# Mutating a nanobody against a bacterial ABM domain-containing protein

The target was a bacterial ABM domain-containing protein: MENETKYIISGEFKVKAEYRQTLIEMSLKLIPLSMQEAGCISYSFLEDKAREGHFLFFERWRSRKDIALHFDKPYFMSFANEFPNMIEGDATIEIHQITTTETV

The starting binder was this nanobody, numbered sequentially rather than by an antibody scheme: QVKLEESGGGLVQAGGSLRLSCAASERLKSFYNMAWFRQAPGAEREFVAVISGSDGSTYYADSVKGRFTISRDNAKVTVYLQMNNLKREDTAVYFCAVGFLFDVEDTGSGYFYWGQGTQVTVSS

Predicted structure:
Amino acid sequence: MENETKYIISGEFKVKAEYRQTLIEMSLKLIPLSMQEAGCISYSFLEDKAREGHFLFFERWRSRKDIALHFDKPYFMSFANEFPNMIEGDATIEIHQITTTETV
Amino acid sequence: QVKLEESGGGLVQAGGSLRLSCAASERLKSFYNMAWFRQAPGAEREFVAVISGSDGSTYYADSVKGRFTISRDNAKVTVYLQMNNLKREDTAVYFCAVGFLFDVEDTGSGYFYWGQGTQVTVSS
């Protein structure tokens, strides 16, 4: 199953200081719901220890269709409605299609 | 909460042109994409065109490619759909939408905000 990851989503952003706790709480609720989706292989929420308030969502998905289904979930839409208000500036959100994976 | 308002619909003869506008209630972050969808009577909603918020890249449904142009005005956070050489099959309610996906198949999966729609009617 590890070689079945075909898509990676990365989302990087800096939280507004006054929204730090709220964003963390909302993100922690999002993760277990997302990981129950059949197309979700992993869903990580990380903070850069060298840069306080800088976060990364790192997600592994089986297909692009599974990503579209994820974005249609009510719990994701609720998060997406609030997310822009909680971050400084913009986020960098990328979807990477994987052609090969080498395990070392 | 973002609100979207479409305008510019109406009645036009086949071969004519219309320009639709979609105004957002607030400036959107660059990671949002803005799109047009349409729904003809008795049909499912279908994708028409999308423009990326980050770099302005565009993508079109095959049925409108070469005839429709999506564009935006950064100063007003307004998206336009220029529709040229209109055909009877373009008759539909046109919806503006905002979401994360750039090239969405068919029904608008992954779009969070939707306008009320504007009617376009193409007569023979």
């Amino acid at each position: 199953m590890e070689n079945e990851t075909k898509y990676i989503i990365s989302g990087e952003f800096k939280v507004k200081a006054e929204y730090r706790q709220t964003l963390i709480e909302m993100s922690l609720k999002l993760i277990p719901l997302s990981m129950q989706e059949a197309g979700c292989i992993s869903y990580s929420f990380l903070e850069d220890k060298a840069r306080e308030g800088h976060f990364l969502f790192f997600e592994r998905w089986r297909s692009r269709k599974d990503i579209a289904l994820h974005f249609d979930k009510p719990y994701f839409m609720s998060f997406a409605n609030e997310f822009p208000n909680m971050i400084e500036g913009d986020a960098t959100i990328e979807i990477h299609q994987i052609t090969t994976t080498e395990t070392v | 909460q973002v609100k979207l308002e479409e305008s510019g619909g109406g009645l036009v003869q086949a071969g004519g042109s219309l320009r639709l506008s979609c105004a957002a209630s607030e400036r959107l972050k660059s990671f949002y994409n803005m799109a047009w969808f349409r729904q003809a009577p008795g049909a499912e909603r279908e994708f028409v065109a999308v423009i990326s918020g980050s770099d302005g890249s565009t993508y079109y449904a095959d049925s409108v490619k070469g005839r429709f142009t999506i564009s935006r005005d950064n100063a007003k956070v307004t998206v336009y759909l220029q529709m040229n050489n209109l055909k009877r099959e373009d008759t539909a309610v046109y919806f503006c939408a905002v979401g994360f996906l750039f090239d969405v198949e068919d029904t608008g999966s992954g779009y969070f905000y939707w306008g009320q729609g504007t009617q376009v009617t193409v007569s023979s």

All structures and binding changes described here were predicted by computer, and none was measured in the lab.

## 1. Y111->W

Binder Y111, in the CDR3 loop, only grazed target D72. With tryptophan there, the binder was predicted to grip the target more tightly than the starting design did. W111 also just grazed D72, so direct contacts did not explain the gain, though the larger ring may have supported the loop. This variant became the template, the best design so far and the basis for further mutations.

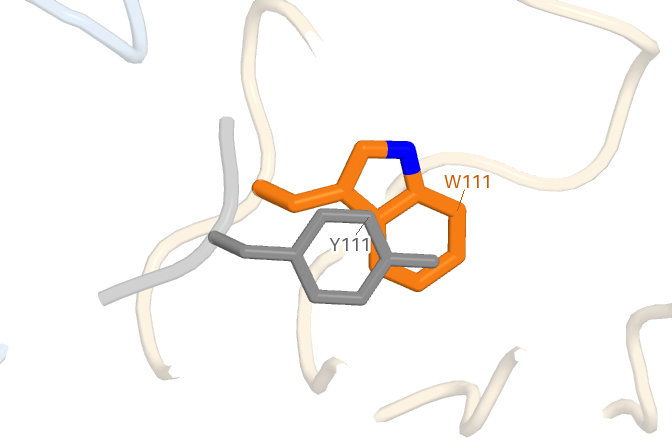
Y111->W, with the old side chain gray and the new one orange; target residues, blue in close-ups, are too distant to appear. Each close-up shows one of several predicted models, with close polar atoms joined by dashes; some don't hold up in repeat predictions, and the text doesn't count them.

## 2. F102->I

Binder F102, in CDR3, had no stable contact with the target. Changing it to isoleucine strongly disfavored predicted binding. I102 brushed target R64, and the contacts offered no clear cause. Perhaps a side chain branched close to the backbone suited the loop poorly. The template was kept.

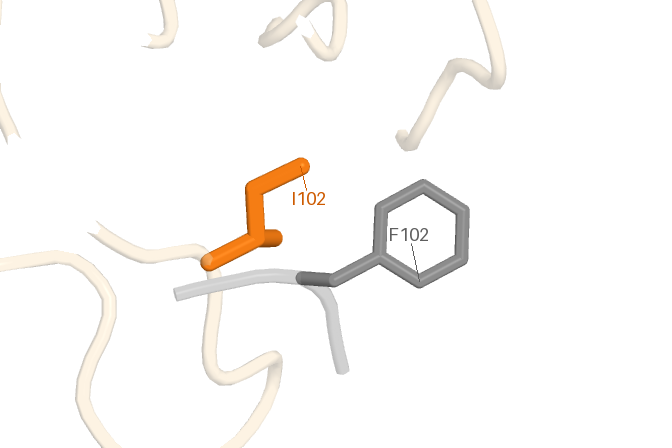
F102->I, with no target residue near enough to draw.

## 3. Y32->L, D106->Y and T107->P

Binder Y32, in CDR1, rested on target P84, while D106 and T107 in CDR3 made no lasting target contact. The variant's predicted affinity was higher than the template's. L32 still met P84, P107 stayed clear of the target, and Y106 lay against target R64, K65 and A68. A tyrosine ring can cover the hydrocarbon stems of arginine and lysine, which plausibly helped, but this variant alone could not apportion credit. All three mutations entered the template.

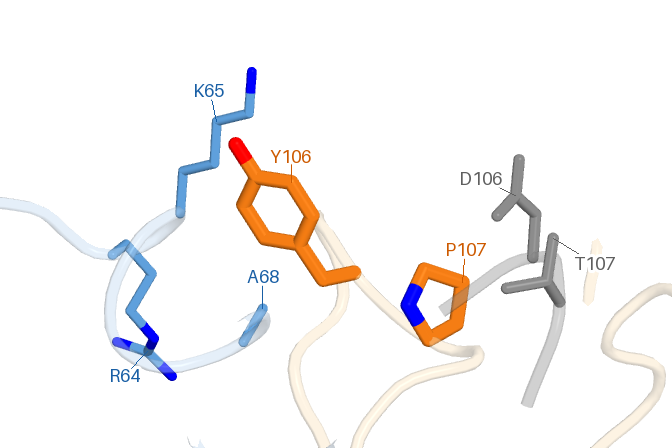
D106->Y and T107->P beside target R64, K65 and A68, with the old binder laid onto the new pose.

## 4. F31->W

Binder F31, in CDR1, nestled among target F83, I87, D90, A91 and I93. For tryptophan, computed binding was much lower, and the template stood. W31 touched the same residues, so the loss had no obvious source in its contacts. This largely hydrophobic pocket may fit a single ring better than a bulky indole.

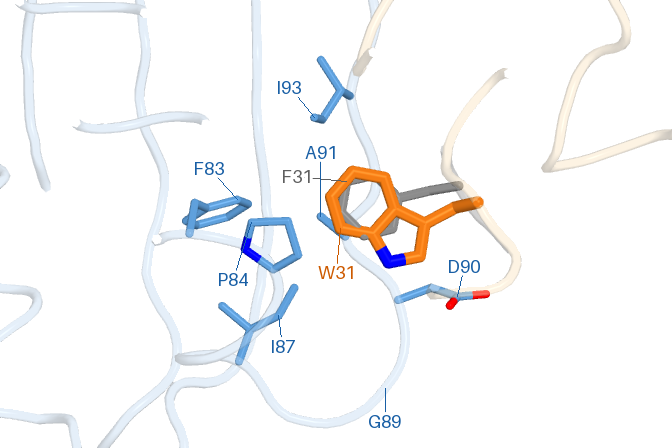
F31->W among target F83, P84, I87, G89, D90, A91 and I93.

## 5. W111->R

In the template, binder W111 lightly touched target M77. Once arginine replaced it, the modelled grip was far looser. R111 kept that light touch, while binder Q1 lost its hydrogen bonds to target N81 and E82. An indirect effect seems likely, with a large aromatic ring steadying CDR3 better than a flexible, charged chain. Tryptophan stayed.

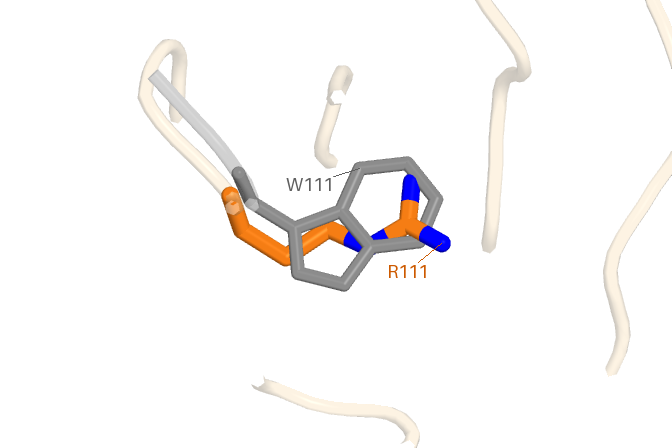
W111->R, with no target residue within drawing distance.

## 6. S54->K, L101->G and Y106->V

Binder S54, in CDR2, had no regular target partner. In CDR3, L101 lay on target F71, I93 and I95, and Y106 on target R64, K65 and A68. Together the mutations weighed heavily against predicted binding and were dropped. None of the new residues held a target contact, suggesting that shrinking the two CDR3 side chains removed useful packing.

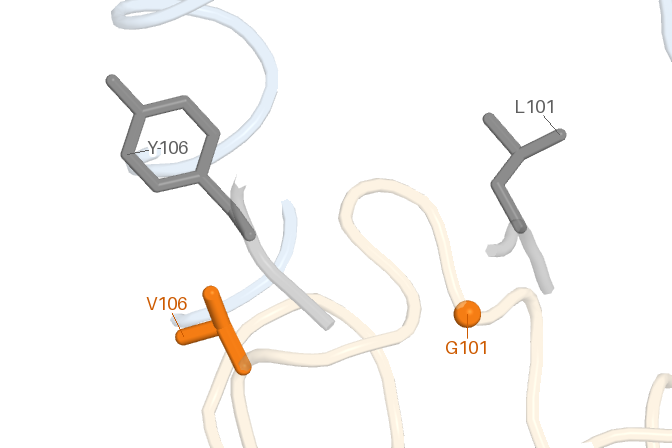
L101->G and Y106->V, with the old binder laid onto the new pose and no target residue close enough to show.

## 7. G110->N

Binder G110, in CDR3, hydrogen-bonded through its backbone to target D72. The asparagine variant had far lower predicted affinity than the template and was set aside. N110 kept the bond and added contact with target F71, so its contacts did not account for the drop. Glycine may allow a backbone shape or close approach that a side chain hinders.

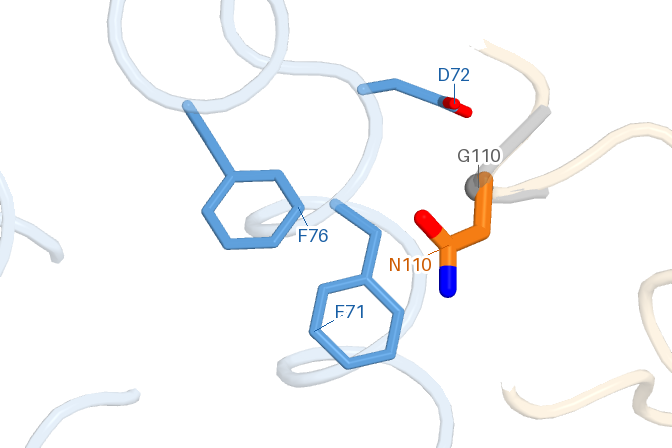
G110->N near target F71, D72 and F76.

## 8. F112->Y

Binder F112, in CDR3, sat against target A80 and P84. With tyrosine, predicted binding held about steady. Y112 met target F76, M77 and A80, hydrogen-bonded to the backbone of target F71, and used its own backbone to bond to target N81. The new bonds may only have repaid the cost of taking polar groups out of water. The template retained phenylalanine.

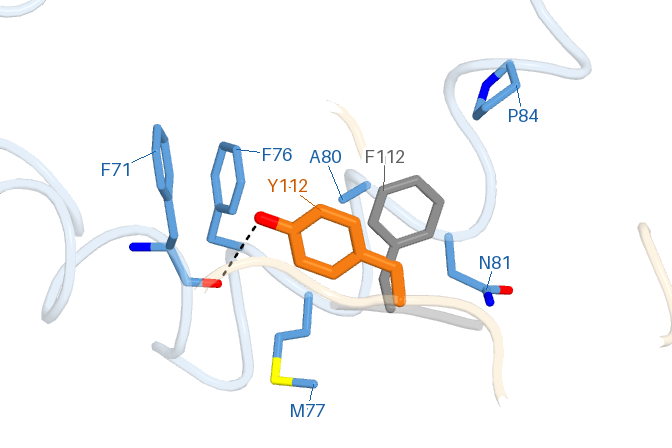
F112->Y with target F71, F76, M77, A80, N81 and P84.

## 9. L32->P

Binder L32 leaned on target P84. With proline in its place, the binder was expected to hold the target far more loosely. No reliable pose emerged, so new contacts could not be assigned. Proline restricts the backbone and lacks an amide hydrogen, which may have distorted CDR1. The template was unchanged.

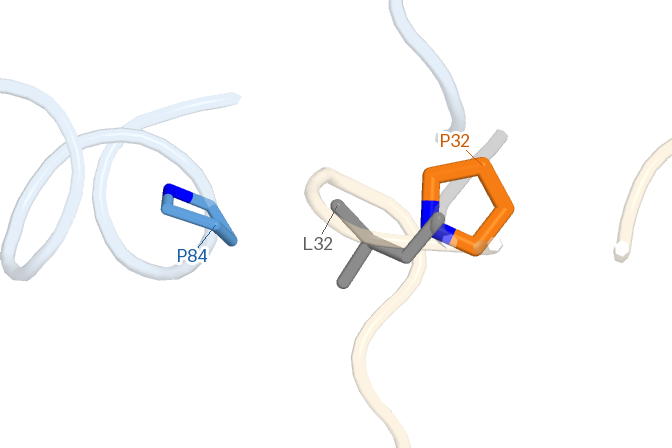
L32->P beside target P84, with the variant laid onto the template's pose.

## 10. Y106->V

Binder Y106 spanned R64, K65 and A68 on a target helix. Valine, this time introduced alone, sharply disfavored modelled binding and was rejected. V106 reached only A68. It was probably too short to cover the two long basic side chains, and its branching may also have strained the loop.

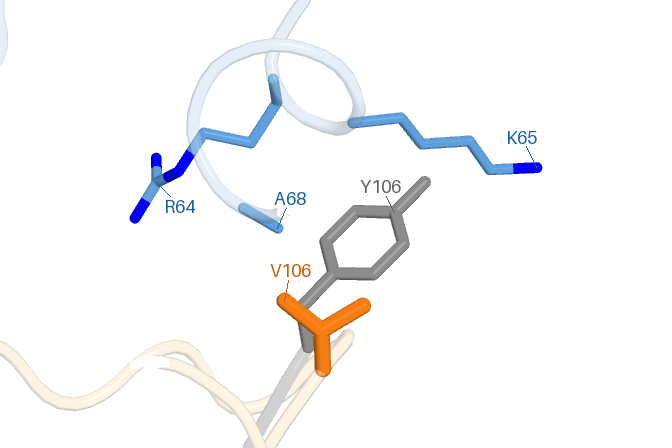
Y106->V against target R64, K65 and A68.

## 11. L32->Y

This mutation returned binder L32, which touched target P84, to its starting identity. Predicted affinity fell far below the template's. Y32 still touched P84, but binder K29 lost its packing and hydrogen bond with target I87. The reversal showed that leucine mattered in this template, possibly by letting the rest of CDR1 settle against the target. L32 was retained.

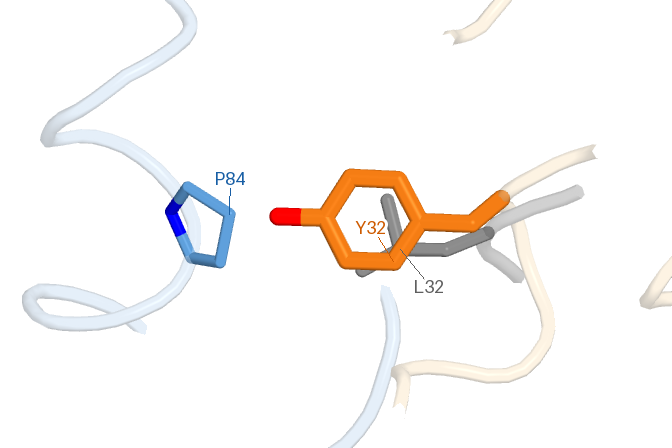
L32->Y next to target P84.

## 12. K29->N, W111->M and F112->V

Binder K29, in CDR1, lay along target P84, I87 and G89, hydrogen-bonding to the backbone of the latter two. Binder W111 skimmed target M77, and binder F112 met target A80 and P84. For this combination, computed binding was much weaker, and the template stood.

N29 kept the P84 contact and G89 bond but missed I87. M111 still skimmed M77, and V112 met target A80 and N81. Binder G110 also lost its bond to target D72. Smaller side chains may have loosened both loops, though no single mutation could be blamed.

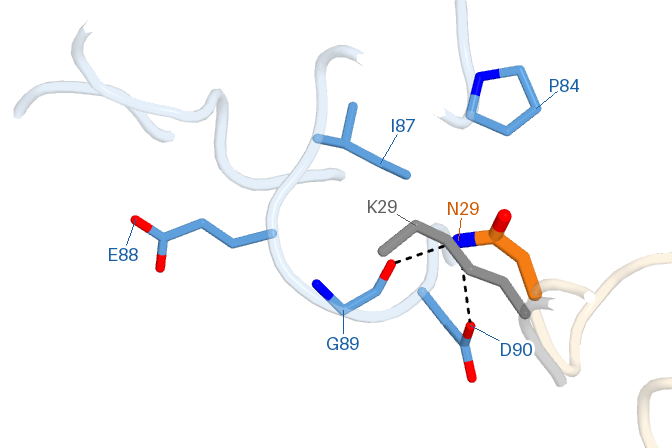
K29->N with target P84, I87, E88, G89 and D90.

## 13. L101->V, G110->Y and F112->L

Binder L101 contacted target F71, I93 and I95, binder G110 bonded to target D72, and binder F112 covered target A80 and P84. After these mutations, the predicted grip was much looser, so none was kept. V101 merely brushed F71 and I95, and L112 held only A80. Y110 pressed on target I67, A68 and F71 but lacked the D72 bond. Its added bulk apparently could not replace what was lost.

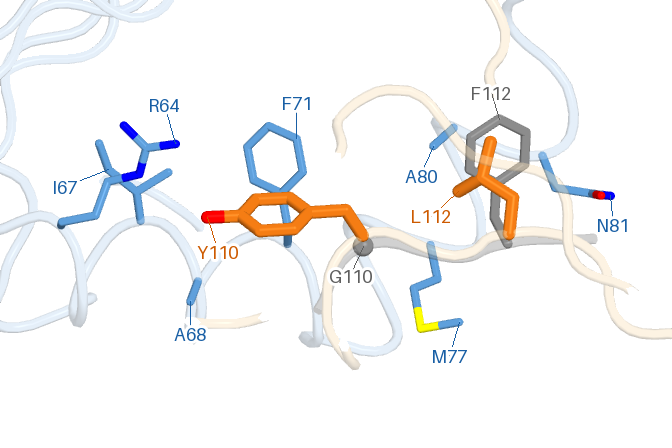
G110->Y and F112->L with target R64, I67, A68, F71, M77, A80 and N81.

## 14. F100->V, L101->I and Y106->L

Binder F100, in CDR3, sat among target F76, A80, F83 and I93. Its neighbor L101 met target F71, I93 and I95, and binder Y106 covered target R64, K65 and A68. The mutations strongly disfavored predicted binding and were discarded. On the target, V100 touched only F71, I101 traded I93 for R64, and L106 no longer reached R64. All three were hydrophobic, suggesting that size and shape mattered too.

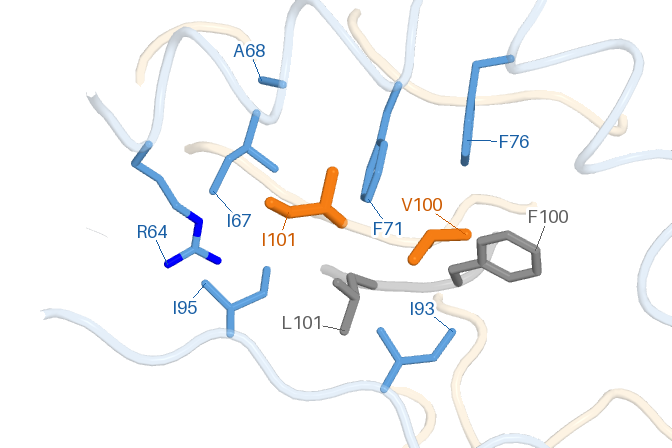
L101->I and F100->V among target R64, I67, A68, F71, F76, I93 and I95.

## 15. Y106->G

This mutation removed the binder ring lying across target R64, K65 and A68. Expected affinity was lower than the template's, so tyrosine stayed. G106 made no stable target contact, while the backbone of binder F102 gained a hydrogen bond to R64. The setback was milder than with valine, perhaps because a flexible loop could partly compensate for the missing ring.

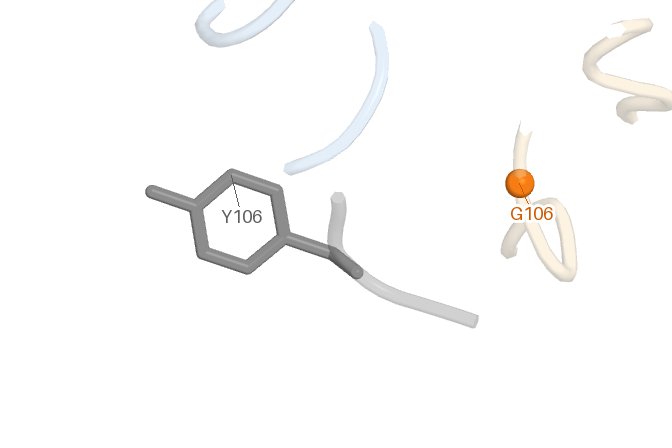
Y106->G, with the old binder laid onto the new pose and no target residue in drawing range.

## 16. K29->Y, F100->I and S109->R

Binder K29 bonded to the target backbone at I87 and G89, and binder F100 contacted target F76, A80, F83 and I93. S109, in CDR3, touched target A68 and hydrogen-bonded to its backbone. For this variant, predicted binding was far lower, and the template remained. The pose was too uncertain to read contacts from. Lost hydrogen bonds, lost aromatic packing or crowding by arginine could each have contributed.

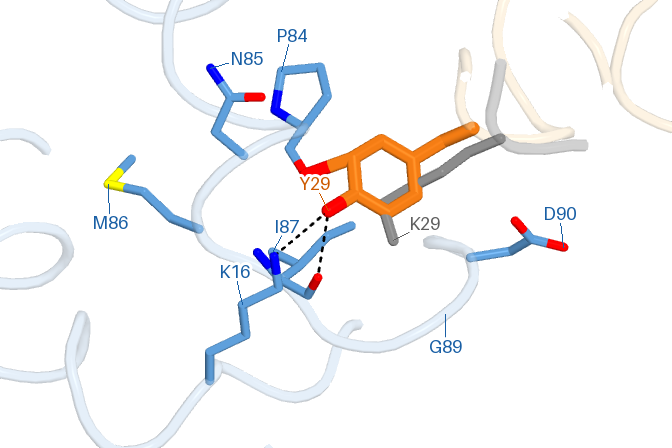
K29->Y with target K16, P84, N85, M86, I87, G89 and D90.

## 17. L101->R, G110->N and F112->L

Binder L101 occupied the target patch of F71, I93 and I95, binder G110 bonded to target D72, and binder F112 rested on target A80 and P84. Once all three were mutated, the modelled hold was far weaker. R101 only grazed target A68 and F71, N110 touched D72 without the backbone bond, and L112 met target M77, A80 and N81. A charge probably suited the hydrophobic patch poorly, though its effect was not isolated. Nothing was carried forward.

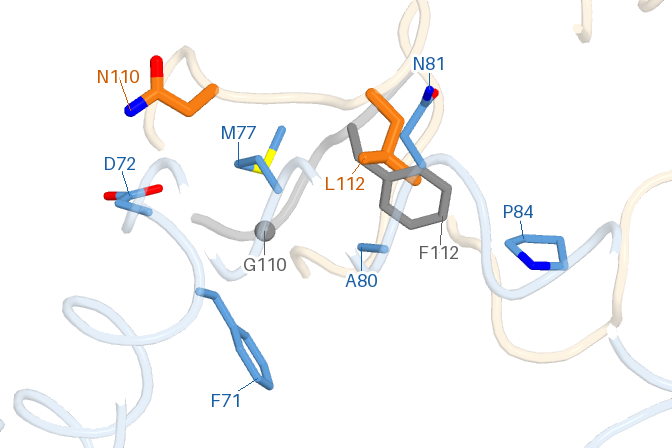
F112->L and G110->N near target F71, D72, M77, A80, N81 and P84.

## 18. K29->Y, F100->V and D103->A

Binder D103, in CDR3, formed a salt bridge with target R64. Binder K29 held the target loop at I87 and G89, and binder F100 lay among target F76, A80, F83 and I93. Replacing all three greatly disfavored computed binding and left no dependable pose. Losing the charge pair may have hurt, but so may either other mutation. The template was kept.

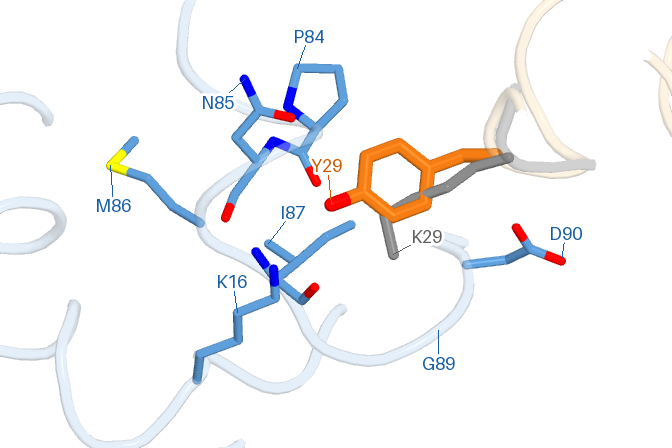
K29->Y near target K16, P84, I87, G89 and D90, with the variant laid onto the template's pose.

## 19. Y113->W

Binder Y113, in CDR3, lay against target N81 and hydrogen-bonded to its backbone. The tryptophan variant's predicted affinity exceeded the template's. W113 kept that bond, added one to the N81 side chain and reached target P84. The indole probably suited this spot by combining a hydrogen-bond donor with a broad face for the proline ring. Binder K29 also shifted, bonding to the backbone of P84 but nearing the like charge of target K16. The mutation was adopted.

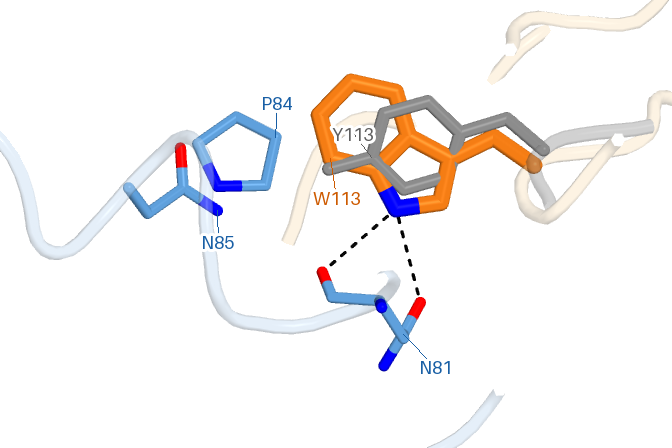
Y113->W beside target N81, P84 and N85.

## The final design and what the target wants

Variant 19 was the best overall, with far better predicted binding than the start. It carried Y32->L, D106->Y, T107->P, Y111->W and Y113->W.

Final sequence: QVKLEESGGGLVQAGGSLRLSCAASERLKSFLNMAWFRQAPGAEREFVAVISGSDGSTYYADSVKGRFTISRDNAKVTVYLQMNNLKREDTAVYFCAVGFLFDVEYPGSGWFWWGQGTQVTVSS

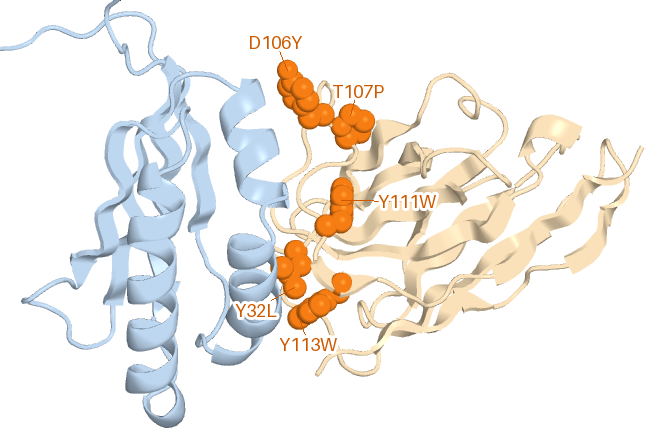
The final complex, with the target pale blue, the binder pale orange and side chains that differ from the start as orange spheres.

The predictions favor a closely fitted hydrophobic center: binder F31 against target F83, I87 and I93, binder F100 against target F76, A80 and F83, and binder L101 against target F71, I93 and I95. Around it, they favor leucine at binder position 32, tyrosine at 106 across target R64, K65 and A68, phenylalanine or tyrosine at 112, and tryptophan at 113 beside target N81 and P84.

The best model also kept polar links from binder K29 and S109 to the target backbone, from the backbones of binder S30 and G110 to target D90 and D72 respectively, and from binder D103 to target R64. Binder positions 29, 100, 101, 103, 107 and 109 changed only in combinations, so their individual preferences are less certain.

The predictions argue against enlarging binder F31, putting proline or tyrosine at 32, shrinking Y106 or giving G110 a side chain. They also favor keeping binder F102 and W111 aromatic, although both had little or no contact with the target.